The site on this bacterial DUF433 domain-containing protein posed a mixed chemical problem: aromatic rings and small aliphatic side chains shared the surface with arginines and acidic residues. A nanobody (VHH) had to cover the nonpolar parts while accommodating charges of both signs. Every structure and effect reported here was computed, not measured.

Target sequence: MSDRNIITIEPDKRAGKPCIRQMRITVYDVLAWLAAGMSHAEIVDDFPELTETDIRACLEFAADRNIL

Starting nanobody: QVQLQESGGGLVQAGGSLRLSCTTSGFTSDDYTISWFRQAPGEEREFVGAIDPAIDRIDYADSVEGRFTISRDNAKNTFYLQMNSLKTEDTAVYYCARSSGVVPRTPRLEWYDVWGQGTQVTVSS

Numbering is sequential along each chain and follows no antibody scheme. In the starting model, CDR1 residue D31 formed salt bridges with target R14 and R24. In CDR2, I55 lay against target I25 and F47, while R57 paired with target D46 and also touched F47. CDR3 supplied the rest: V102 met target D29, W33 and F47, P104 covered target W33, M38 and F47, R105 paired with target D46, and R108 and W111 both reached target A36. Each trial made a substitution in the incumbent, the best binder design up to that point.

In trial 1, the S100→G substitution in CDR3 boosted predicted affinity for the target and was carried forward. The serine had no steady target contact, and the glycine only grazed target R14. Elsewhere, binder I55 gained packing against target R24, while binder D31 lost its packing and salt bridge with target R14. This exchange of contacts did not clearly explain the gain.

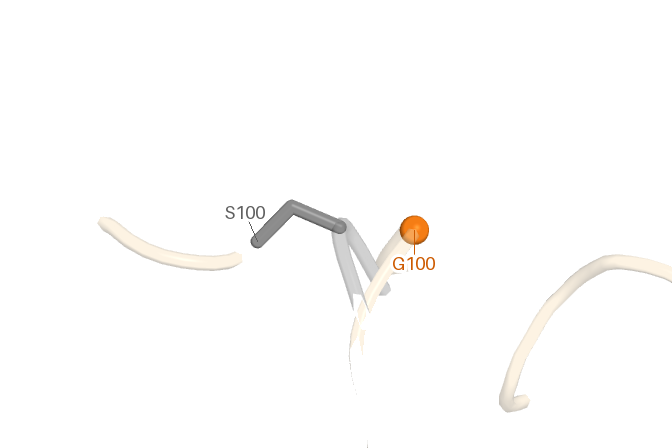
Close-up of S100→G, with the old side chain gray and the new one orange; target residues, blue in these views, are too distant to be drawn here. Dashes in these pictures mark polar contacts in a single prediction; the text goes by what most predictions agree on, which may be fewer bonds.

In trial 2, G101→L in CDR3 was expected to improve binding, and it joined S100→G in the incumbent. The glycine had only brushed target R14 and D29, whereas the leucine settled against A32 in a target helix. An alanine leaves room above a helix surface, and the leucine probably helped by covering that spot with a nonpolar side chain.

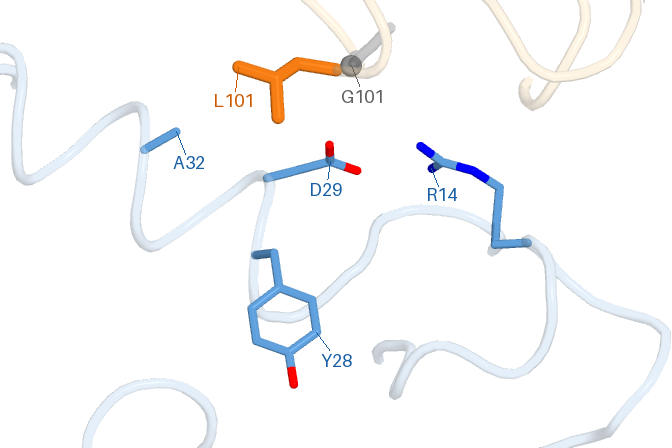
G101→L, shown with target R14, Y28, D29 and A32.

Trial 3 assessed W111→V in CDR3; the binder was predicted to underperform the incumbent by a wide margin. The tryptophan had rested on target W33 and A36, but the valine made no steady contact. Binder R105 gained a hydrogen bond to the backbone of target D46, which did not compensate. Nonpolar character alone was apparently insufficient without the reach and broad face of the indole ring.

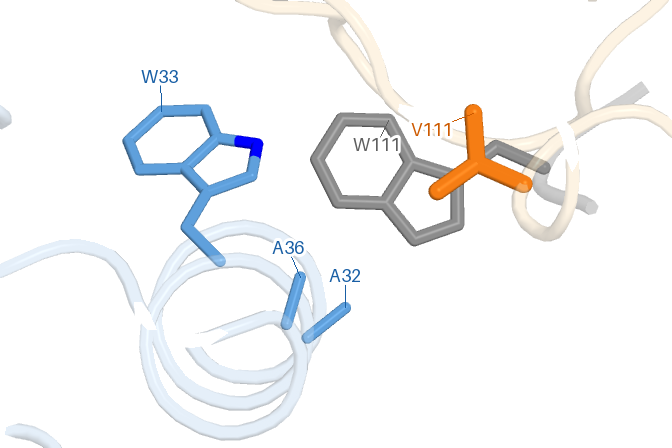
W111→V, shown with target A32, W33 and A36.

The E110→G variant of trial 4 brought no predicted gain or loss, so the incumbent stayed. Neither residue at this CDR3 position had a steady contact with the target. Although it sat next to binder W111, the glutamate seemed to contribute little through either its charge or its bulk.

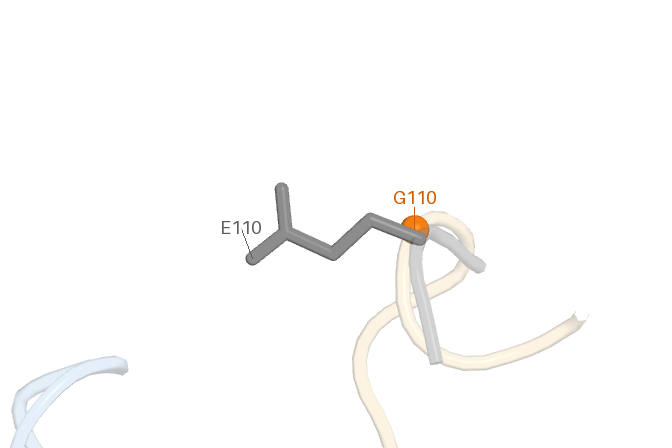
E110→G, with no target residue near enough to be drawn.

With R108→W in CDR3, in trial 5, the modelled association with the target seemed to hold, and the substitution was not adopted. The arginine had touched target A36 and donated a hydrogen bond to its backbone. The tryptophan kept the packing without that bond, and its large ring found no further partner.

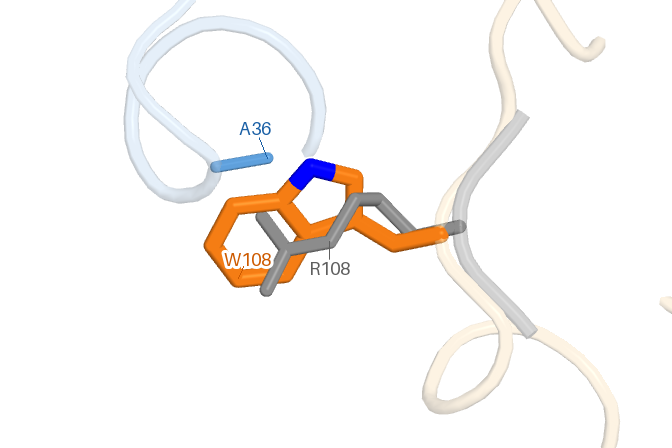
R108→W, shown with target A36.

In trial 6, the V103→L substitution in CDR3 spared predicted affinity but did not displace the incumbent. Both side chains only skimmed target W33 and F47, and binder I55 lost its packing against target R24. The longer side chain made no closer approach to the aromatic rings, which suggested that this position was poorly placed to use them.

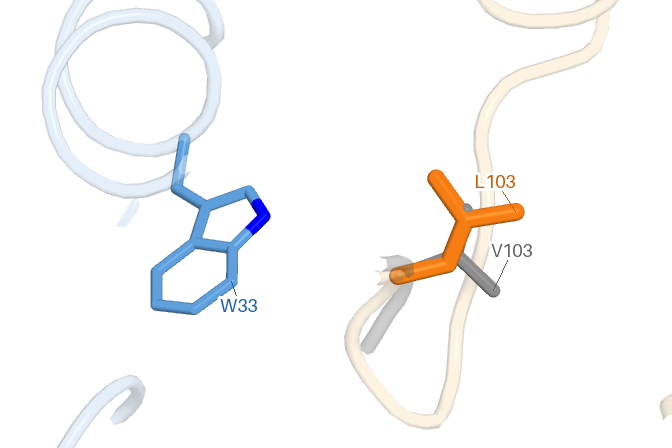
V103→L, shown with target W33.

In trial 7, R108→N was expected to leave binding as it was, and the arginine stayed. The shorter, neutral asparagine lost the hydrogen bond to the backbone of target A36 and hardly reached that residue. Since arginine, tryptophan and asparagine all fared alike, the contacts made from this position were probably dispensable.

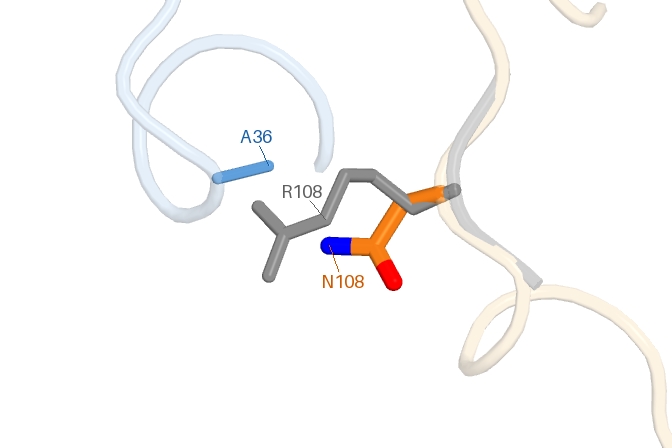
R108→N, shown with target A36.

Trial 8 assessed L101→P; the binder fell far below the incumbent in the prediction. The leucine had lain against target A32, but the proline variant could not be placed on the target with confidence, so its contacts were unknown. Proline restricts the backbone and lacks an amide hydrogen, and it may have distorted CDR3 as well as removing the leucine's packing.

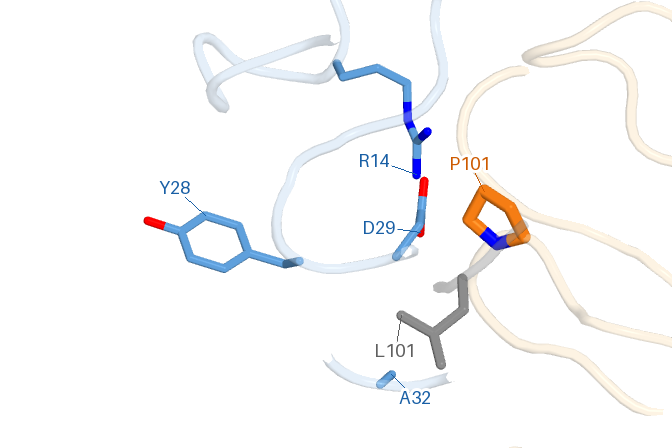
L101→P laid onto the earlier design's pose, with target R14, Y28, D29 and A32.

The G100→R variant of trial 9 was predicted to bind no better and no worse, and was set aside. In the incumbent, the backbone of G100 by now formed a hydrogen bond with target R14, and the arginine preserved it. The new positive charge came close to target K17 with no evident penalty, perhaps because both long side chains could move and stay solvated.

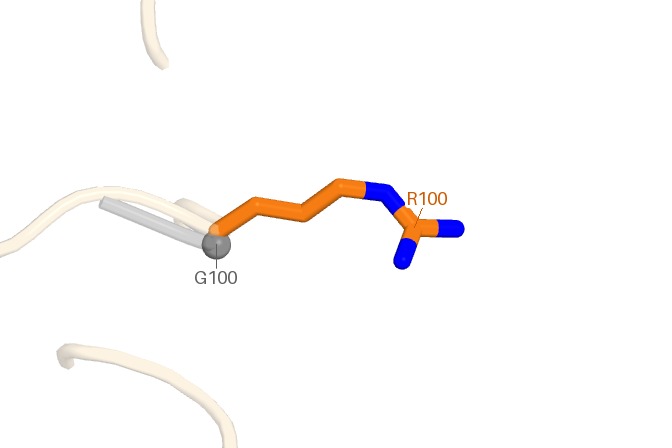
G100→R, with no target residue near enough to be drawn.

With L101→T, in trial 10, the modelled association seemed to deteriorate, and the leucine was retained. The threonine leaned on target D29 instead of A32. Being shorter and partly polar, it was probably a poorer cover for the helix surface, a reading consistent with leucine's earlier advantage over glycine.

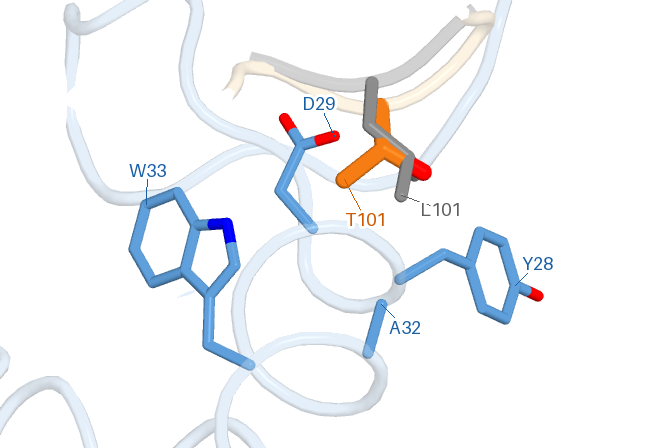
L101→T, shown with target Y28, D29, A32 and W33.

In trial 11, the V102→F substitution in CDR3 severely compromised predicted affinity. The valine had nestled against target D29, W33 and F47, with its backbone hydrogen-bonded to D29 and W33. The phenylalanine kept those bonds and the F47 contact, but its other packing moved to target R14, R24 and I25. Binder A54 traded a backbone hydrogen bond to target R24 for packing, binder L101 gained contact with target D29, and binder R105 lost its packing against target D46. The ring was probably too large for the valine's niche, and the new contacts did not replace that fit.

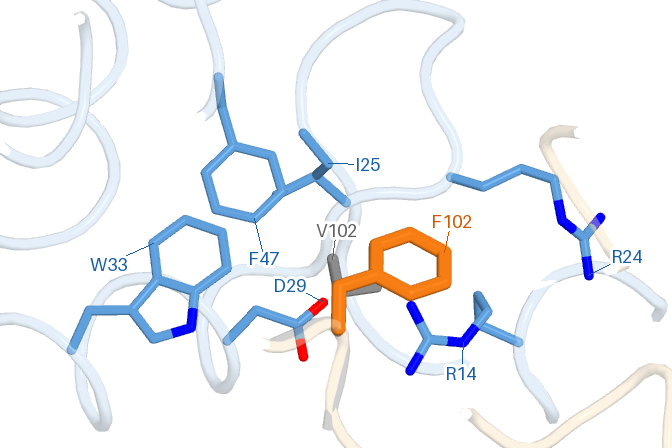
V102→F, shown with target R14, R24, I25, D29, W33 and F47.

In trial 12, G100→P was expected to leave binding unchanged, and the glycine stayed. The proline maintained the backbone hydrogen bond to target R14. Because the most constrained residue did as well as the most flexible, backbone freedom was an unlikely reason for the earlier gain from S100→G.

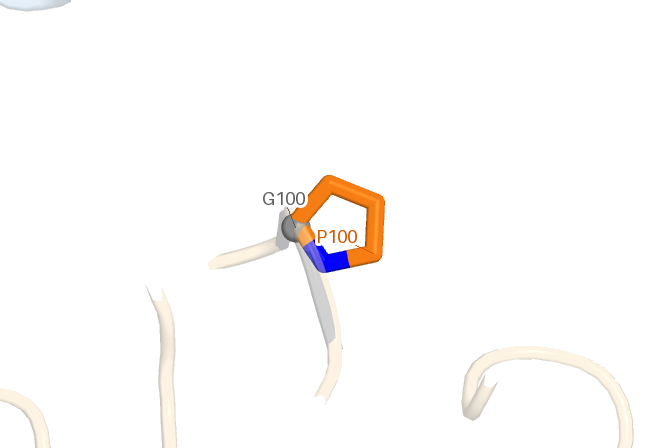
G100→P, with no target residue near enough to be drawn.

Trial 13 assessed V102→Y; predicted binding fell far short of the incumbent's. The backbone hydrogen bonds to target D29 and W33 survived, but the tyrosine lay against target R14, R24 and I25 and gave up the valine's packing on D29, W33 and F47. Binder A54 also lost its backbone hydrogen bond to target R24. The similar results for both aromatic residues pointed to size and shape as the likely problem, more than the hydroxyl group.

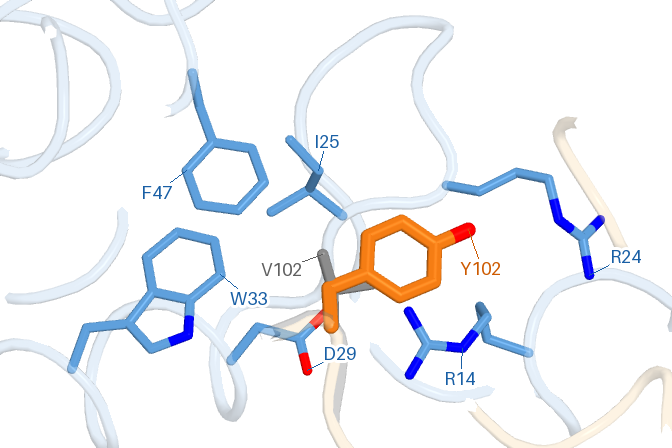
V102→Y, shown with target R14, R24, I25, D29, W33 and F47.

The P104→N variant of trial 14 was dropped, with much weaker predicted binding. The CDR3 proline had fitted against the nonpolar cluster of target W33, M38 and F47. The asparagine kept only F47 from that cluster, and instead touched and hydrogen-bonded to target D46, while binder R105 lost its backbone hydrogen bond and packing with D46. The proline ring probably both covered the cluster and held the neighbouring backbone in position.

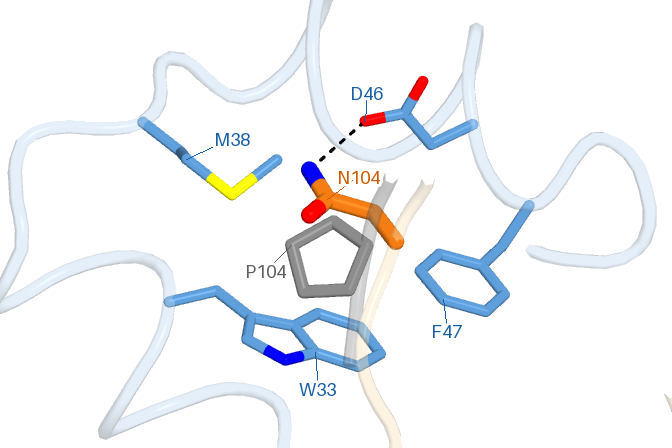
P104→N, shown with target W33, M38, D46 and F47.

With D52→L in CDR2, in trial 15, the modelled association seemed to improve, and the substitution entered the incumbent alongside S100→G/G101→L. Neither the aspartate nor the leucine had a steady target contact. However, binder D31 recovered its packing and salt bridge with target R14, and binder I55 regained its contact with target F47. The effect was presumably indirect: replacing a charged side chain with a nonpolar one may have changed how CDR1 and CDR2 settled.

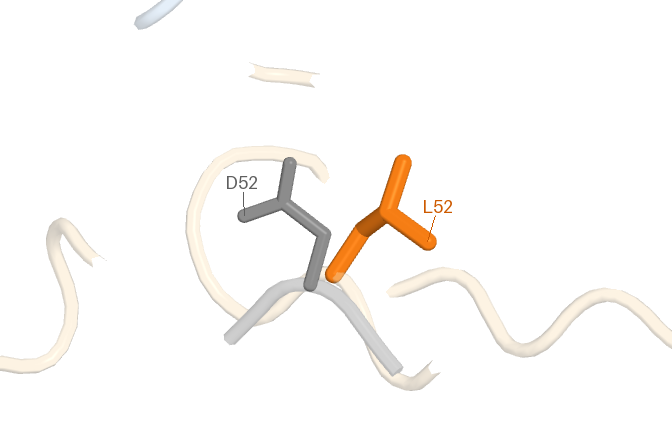
D52→L, with no target residue near enough to be drawn.

In trial 16, the R105→H substitution in CDR3 spared predicted affinity and was not carried forward. The histidine kept the arginine's backbone hydrogen bond and packing with target D46, and replaced the salt bridge with a side-chain hydrogen bond. Binder D59 also came near the like charge of target D46. A full positive charge seemed unnecessary at position 105, at least while the other contacts remained.

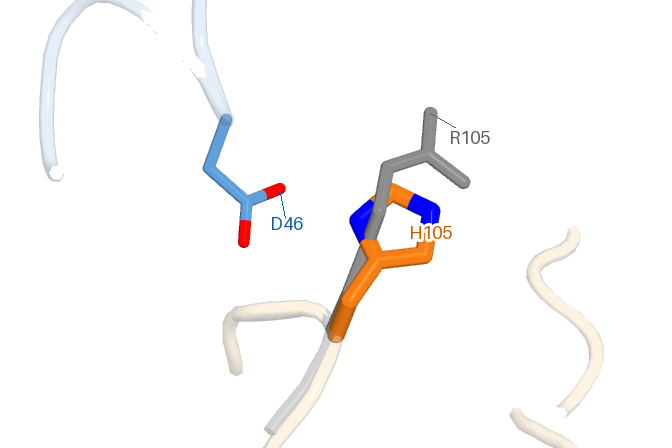
R105→H, shown with target D46.

In trial 17, R57→L in CDR2 was expected to weaken binding greatly, and the arginine was retained. It had formed a salt bridge with target D46, hydrogen-bonded to that residue's backbone and lain against target F47. No reliable binding arrangement emerged for the variant. Leucine can supply neither polar interaction, so the loss of an anchor on D46 was a plausible cause.

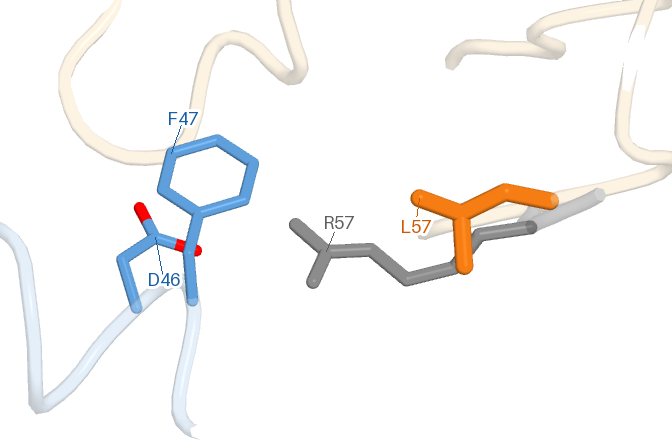
R57→L laid onto the earlier design's pose, with target D46 and F47.

Trial 18 assessed G100→I; the binder was predicted to perform like the incumbent, which stayed. The backbone hydrogen bond to target R14 again persisted, as suits a contact that needs no particular side chain. Binder D31 lost its packing against target R14 and its salt bridges with R14 and R24. Their loss at no evident cost cast doubt on D31 as the explanation for the gain from D52→L.

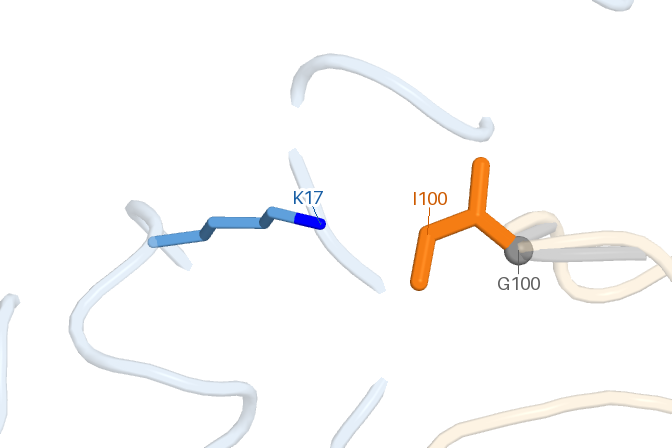
G100→I, shown with target K17.

The best design overall was D52→L/S100→G/G101→L. It was predicted to bind far better than the starting nanobody, and its interface was modelled with confidence.

Final sequence: QVQLQESGGGLVQAGGSLRLSCTTSGFTSDDYTISWFRQAPGEEREFVGAILPAIDRIDYADSVEGRFTISRDNAKNTFYLQMNSLKTEDTAVYYCARSGLVVPRTPRLEWYDVWGQGTQVTVSS

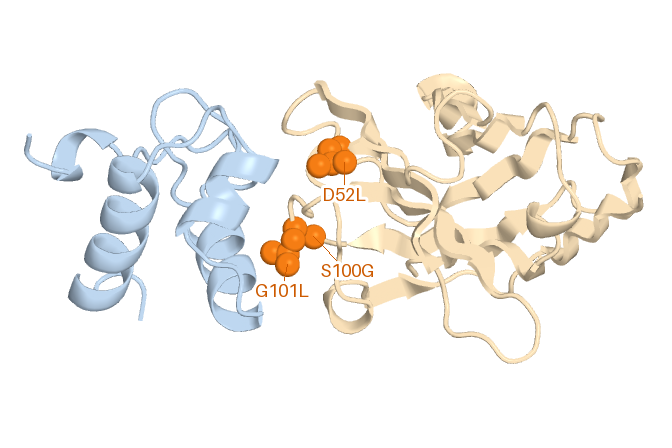
The whole final complex, with the target pale blue, the binder pale orange and the side chains that differ from the start as orange spheres.

The predictions favored a binder whose CDR3 fitted closely over the nonpolar surface around target W33 and F47. That meant leucine at position 101 to reach target A32, a compact valine at 102 against target D29, W33 and F47, proline at 104 over target W33, M38 and F47, and a broad tryptophan at 111 on target W33 and A36. In CDR2, they favored arginine at 57 to engage target D46, and leucine over aspartate at 52 despite its lack of direct contact.

Other binder positions were more permissive. Glycine beat serine at 100, but arginine, proline and isoleucine later matched it, all keeping the backbone hydrogen bond to target R14. The substitutions tried at 103, 105, 108 and 110 made little difference. The changes to avoid, on these predictions, were an aromatic ring at 102, proline or threonine at 101, a polar asparagine at 104, a small valine at 111 and a nonpolar leucine at 57.